# Designing a minibinder against an Idiomarina DUF3261 protein

A leucine in a loop is the landmark of this site on the DUF3261 domain-containing protein from Idiomarina. Two helices of the starting binder meet it, and the second also lies across the target's neighbouring strands. All structures and outcomes here are computed predictions, not laboratory measurements.

Target sequence: MVMTILAGCQSLSGHSVQVPVADGSYQLQHSWPEKPVQLWQKVEWQKGQQQRTFMVSAVFDNERLLLVALSPLGYELFRSEITQANGLSFKGSEAFDDARLALQVWADLQMALWPLDFVNSNLDGMSLQTTQTKRELWHNGQLLWSAANDDASLQRVIQNKSMGYQLVITTLEYELLETDDSNTE

Starting binder: MSDKEIAEQVFLAIDAAEKKVEDGEDTRFVKLLLRFYYRNLDKFFKGTDPKDKEEAAERIDSAMAKLQ

That leucine is target Leu73. Below, target residues are identified as such, and all others belong to the binder. Each variant is made from and compared with the running best, initially the starting binder.

## Lysine in place of Asp26, valine in place of Phe44

Asp26, in a loop, forms a salt bridge with target Arg79, while Phe44 in helix 2 rests against target Leu73. Predicted binding is much weaker, and no reliable pose emerges. Charge repulsion or lost hydrophobic contact could each be responsible.

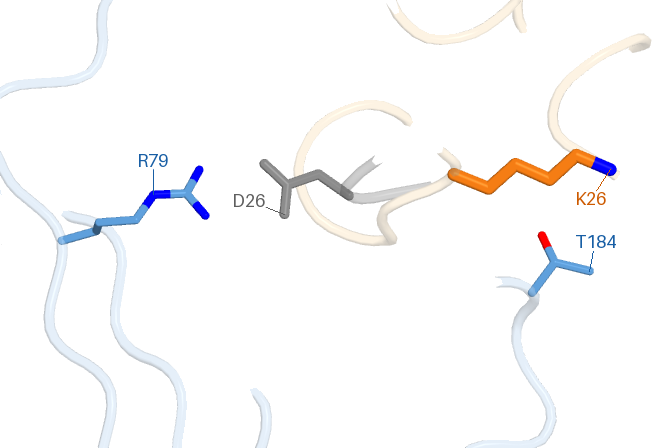
Lysine (orange) in place of Asp26 (gray), overlaid on the earlier pose, with target Arg79 and Thr184 (blue). The close-ups each come from a single predicted structure, whose polar contacts are dashed; the discussion ignores those that don't recur across predictions.

## Phenylalanine in place of Met1, glutamine in place of Arg28

Met1 only grazes target Leu73, whereas Arg28 in helix 2 lies against target Val59 and Leu177. The pair is expected to hurt. The binder's placement becomes uncertain, so contacts cannot say why.

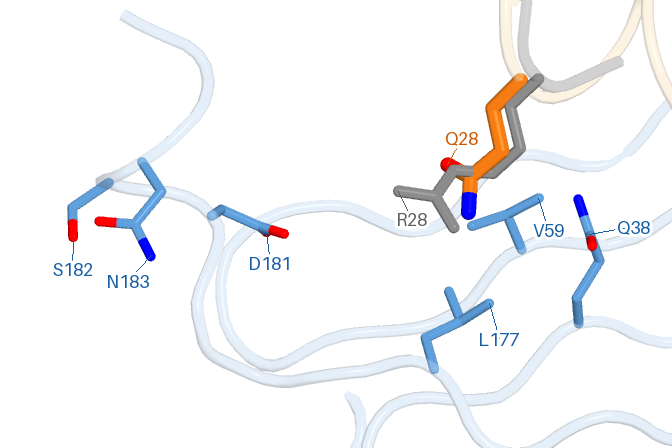
Glutamine in place of Arg28, with target Gln38, Val59 and Leu177.

## Asparagine in place of Ala13

Ala13, in helix 1, touches target Tyr75. The change is predicted to be highly beneficial, and this variant becomes the running best. Asn13 keeps that contact and hydrogen-bonds to the backbone of target Leu73, probably anchoring the helix to the loop. Tyr37 loses its own bond to that backbone, Glu25 pairs with target Arg79, and Asp26 switches to target Arg64.

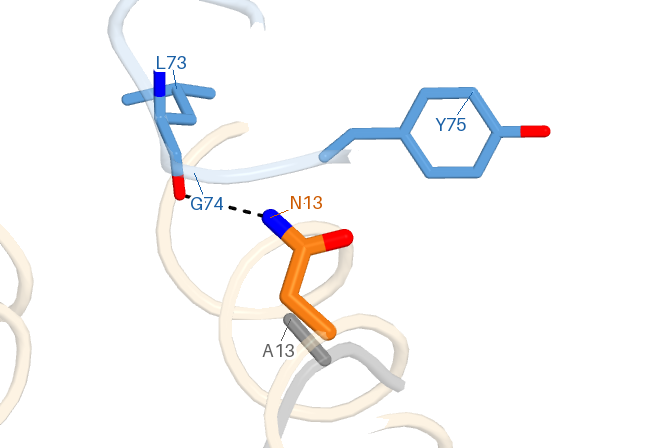
Asparagine in place of Ala13, with target Leu73, Gly74 and Tyr75.

## Proline in place of Leu32, lysine in place of Phe36

Both helix 2 residues contact target Trp40; Leu32 also meets target Gln38, and Phe36 target Leu73 and Gly74. These changes are expected to hurt greatly, leaving no dependable pose. Proline may disrupt the helix, and lysine may bring charge into a nonpolar patch.

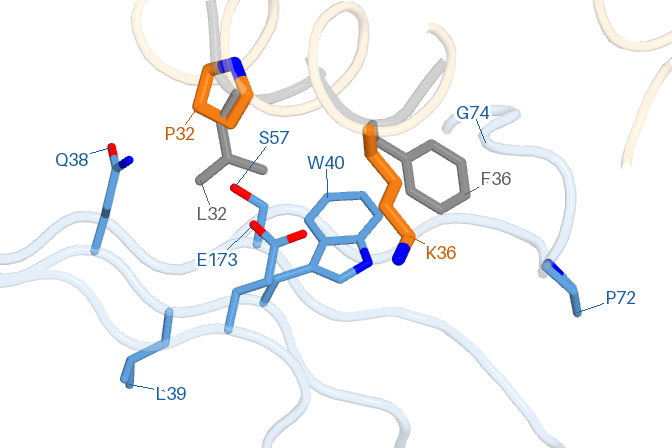
Proline in place of Leu32 and lysine in place of Phe36, overlaid on the earlier pose, with target Gln38, Trp40 and Gly74.

## Leucine in place of Lys20

Lys20, in helix 1, forms a salt bridge with target Glu76, though it lies near the like charge of target Arg79. With leucine, predicted binding is far weaker and the pose is unresolved. The bridge may be worth more than the repulsion costs.

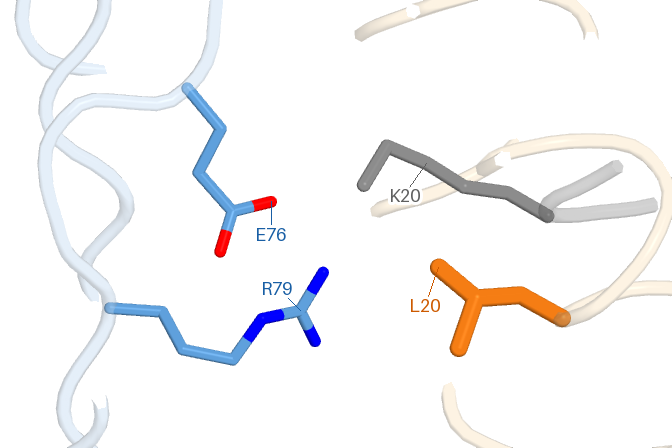
Leucine in place of Lys20, with target Glu76 and Arg79.

## Phenylalanine in place of Asn13

Asn13 bonds to the backbone of target Leu73 and touches target Tyr75. Phenylalanine is predicted to be strongly deleterious, with no convincing complex. Its ring cannot make that hydrogen bond and may crowd the loop.

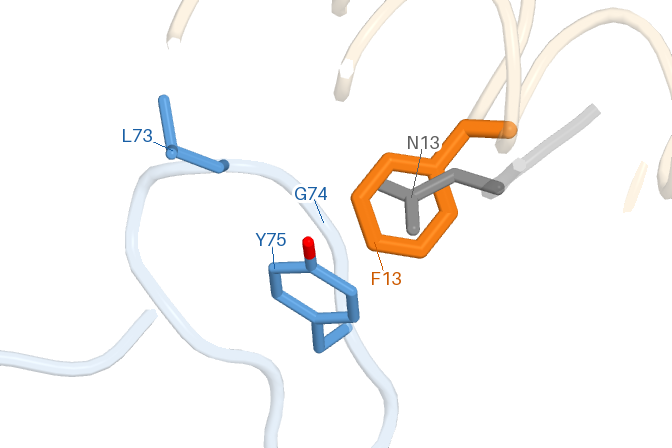
Phenylalanine in place of Asn13, with target Leu73, Gly74 and Tyr75.

## Glutamine in place of Phe29

From helix 2, Phe29 covers Ser57, Leu66 and Val68 on the target's strands. Predicted binding weakens sharply. Of these, Gln29 retains only Val68, suggesting that a polar amide covers this largely hydrophobic surface poorly.

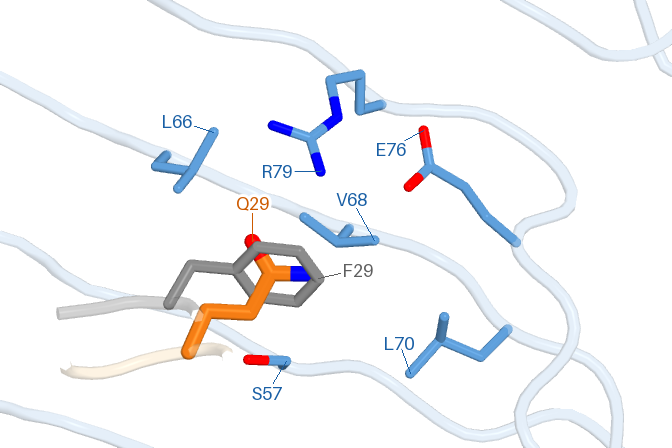
Glutamine in place of Phe29, with target Ser57, Leu66 and Val68.

## Phenylalanine in place of Ile6, valine in place of Leu32

Ile6, in helix 1, leans on target Leu73, and Leu32 on target Gln38 and Trp40. This combination is expected to hurt badly, and no clear pose is found. Phenylalanine may be too bulky, or valine's branching may disfavor the helix.

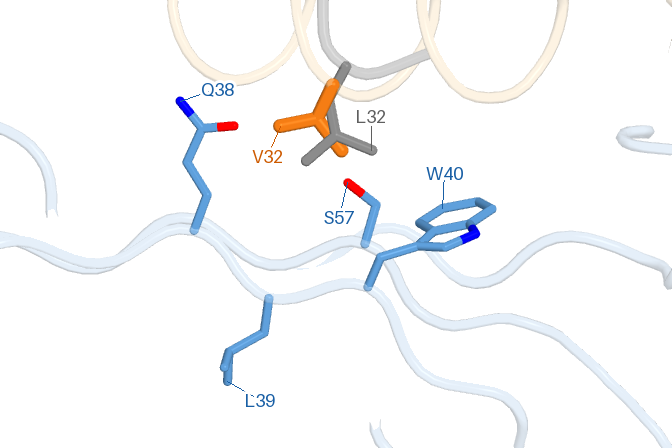
Valine in place of Leu32, with target Gln38, Trp40 and Ser57.

## Valine in place of Ile6, serine in place of Leu32

Again the outgoing residues are Ile6, against target Leu73, and Leu32, against target Gln38 and Trp40. Predicted binding is stronger, and both changes enter the running best. Val6 still touches target Leu73, while Ser32 keeps target Trp40 and hydrogen-bonds to target Ser57. A small hydroxyl group may suit this partly polar spot, though neither change is tested alone.

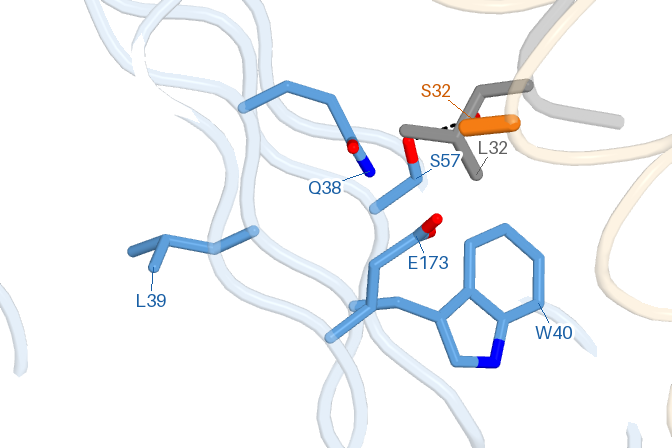
Serine in place of Leu32, with target Gln38, Trp40 and Ser57.

## Glutamate in place of Gln9, tyrosine in place of Phe36

Gln9, in helix 1, contacts target Leu73, and Phe36 now sits against target Trp40 and Met55. The pair is expected to help and is carried forward. Both new residues keep those contacts, and Tyr36 also reaches target Pro72, hydrogen-bonding to its backbone. Ser32 gains bonds to target Gln38 and Glu173. These added bonds may explain the gain, which belongs to the changes jointly.

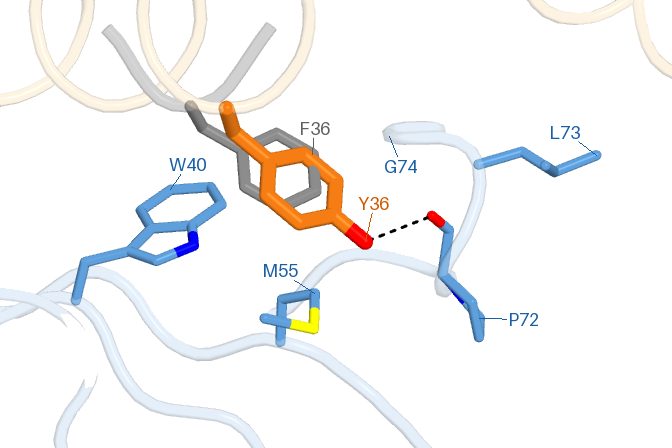
Tyrosine in place of Phe36, with target Trp40, Met55 and Pro72.

## Lysine in place of Arg35

Arg35, in helix 2, forms a salt bridge with target Glu173. Lysine is predicted to be deleterious. It pairs with both Glu173 and Glu175 of the target, but Ser32 loses its bonds to target Gln38 and Glu173, which may outweigh the extra bridge.

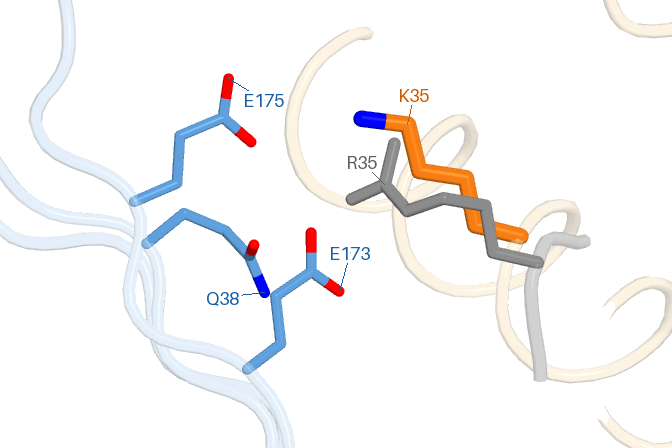
Lysine in place of Arg35, with target Gln38, Glu173 and Glu175.

## Leucine in place of Met64

Met64, in helix 3, has no consistent contact with the target. Predicted binding is much weaker after the change. Leucine has none either, yet Asn13 loses its packing against target Gly74 and Tyr75, and Lys20 its salt bridge. The effect is presumably indirect, through the binder's own fold.

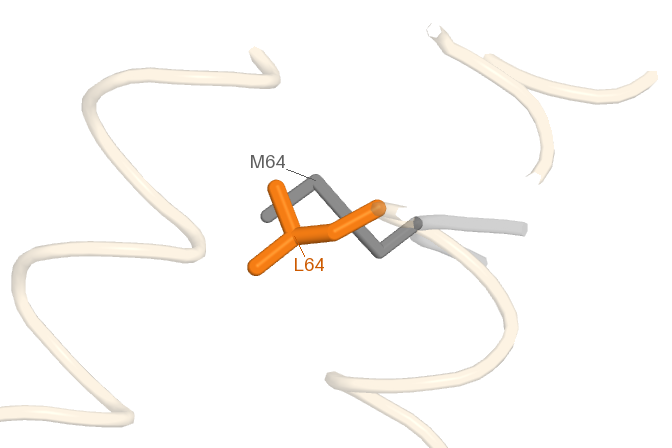
Leucine in place of Met64, with no target residue near enough to draw.

## Serine in place of Asn13, tryptophan in place of Phe29

Asn13 bonds to the backbone of target Leu73, and Phe29 rests on target Ser57 and Val68. Together the changes are expected to hurt severely. Ser13 bonds to the backbone of target Tyr75 instead, while Trp29 adds target Leu66 and a backbone hydrogen bond with target Ser57. These contacts do not readily explain the loss.

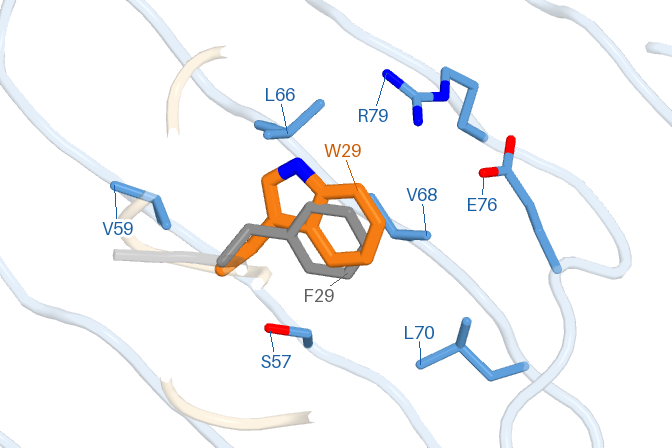
Tryptophan in place of Phe29, with target Ser57, Leu66 and Val68.

## Isoleucine in place of Glu25

The loop residue Glu25 pairs with target Arg79. Isoleucine is predicted to be highly deleterious. It makes no lasting contact, and Asp26 leaves target Arg64 for target Arg79. The loop seems to need an acid for each arginine.

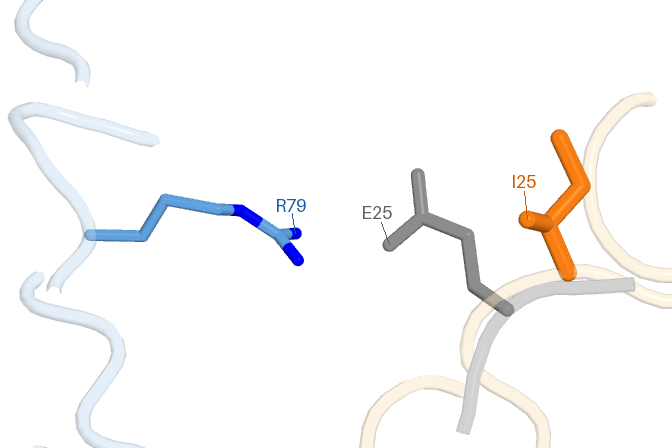
Isoleucine in place of Glu25, with target Arg79.

## Alanine in place of Lys20

Lys20 still bridges to target Glu76, near target Arg79. Predicted binding falls steeply, and Ala20 makes no regular contact with the target. Since leucine also fared badly, the missing positive charge is the likely cause.

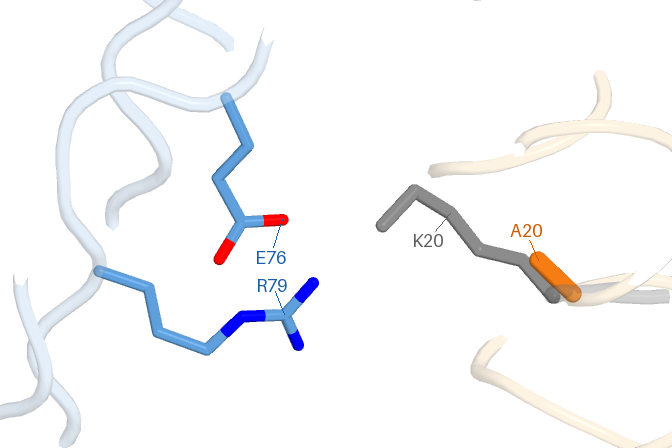
Alanine in place of Lys20, with target Glu76 and Arg79.

## Leucine in place of Arg28, proline in place of Leu33

In helix 2, Arg28 contacts target Val59 and Leu177 near target Arg64, while Leu33 just brushes target Trp40, Leu70 and Gly74. Far weaker binding is predicted, without a trustworthy pose. Proline plausibly distorts the helix, although losing arginine may contribute.

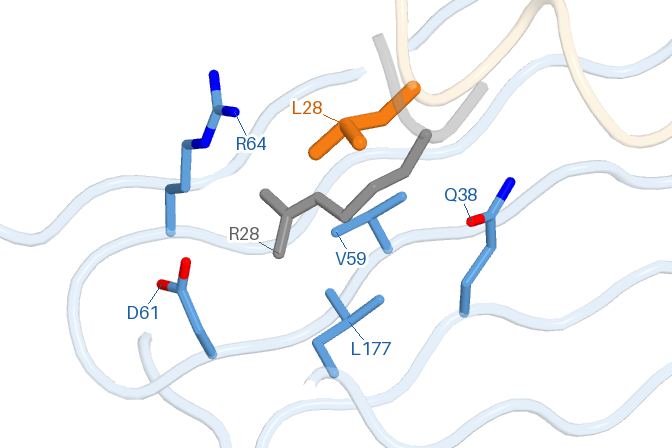
Leucine in place of Arg28, with target Val59, Arg64 and Leu177.

## Methionine in place of Glu9, glutamine in place of Tyr36

Glu9 touches target Leu73, and Tyr36 spans target Trp40, Met55 and Pro72. The variant is predicted to be strongly deleterious. Met9 keeps its contact, and Gln36 hydrogen-bonds to target Trp40 but misses the other two residues. Lost ring packing is a plausible cause, though the changes are not separated.

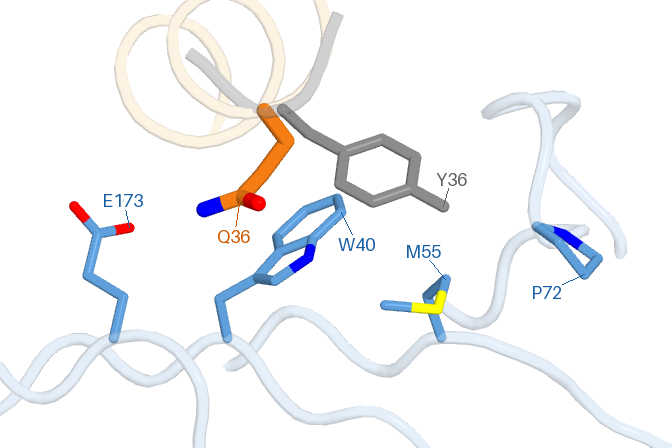
Glutamine in place of Tyr36, with target Trp40, Met55 and Pro72.

## The resulting design

The overall best carries Val6, Glu9, Asn13, Ser32 and Tyr36. Its interface is confidently modelled, and its predicted binding is much stronger than the starting binder's.

Final binder: MSDKEVAEEVFLNIDAAEKKVEDGEDTRFVKSLLRYYYRNLDKFFKGTDPKDKEEAAERIDSAMAKLQ

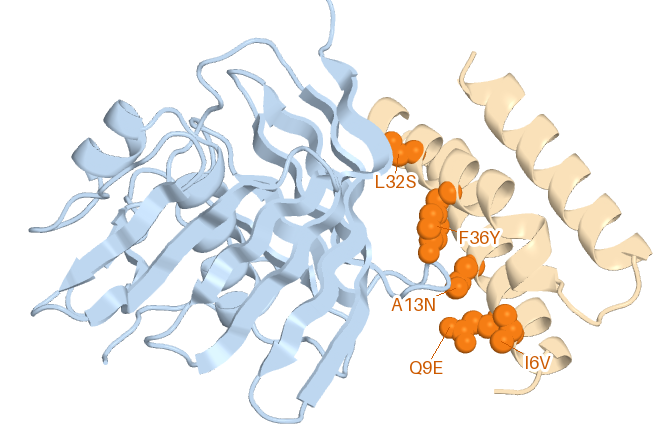
The final complex, with the target pale blue, the binder pale orange and the changed side chains as orange spheres.

## What this target wants

At the loop around target Leu73, the predictions favor asparagine at position 13 bonding to the backbone, with packing from Met1, Val6, Glu9, Val10 and Phe44. Over the strands, they favor phenylalanine at 29 and, on the evidence of paired changes, a small hydroxyl side chain at 32 and tyrosine at 36.

They also favor matched charges: Lys20 for target Glu76, acids at 25 and 26 for target Arg79 and Arg64, and arginines at 35 and 39 for target Glu173. They argue against uncharged replacements at 20 or 25, a bulky ring at 13, an amide at 29, leucine at the distant position 64 and, probably, proline within helix 2.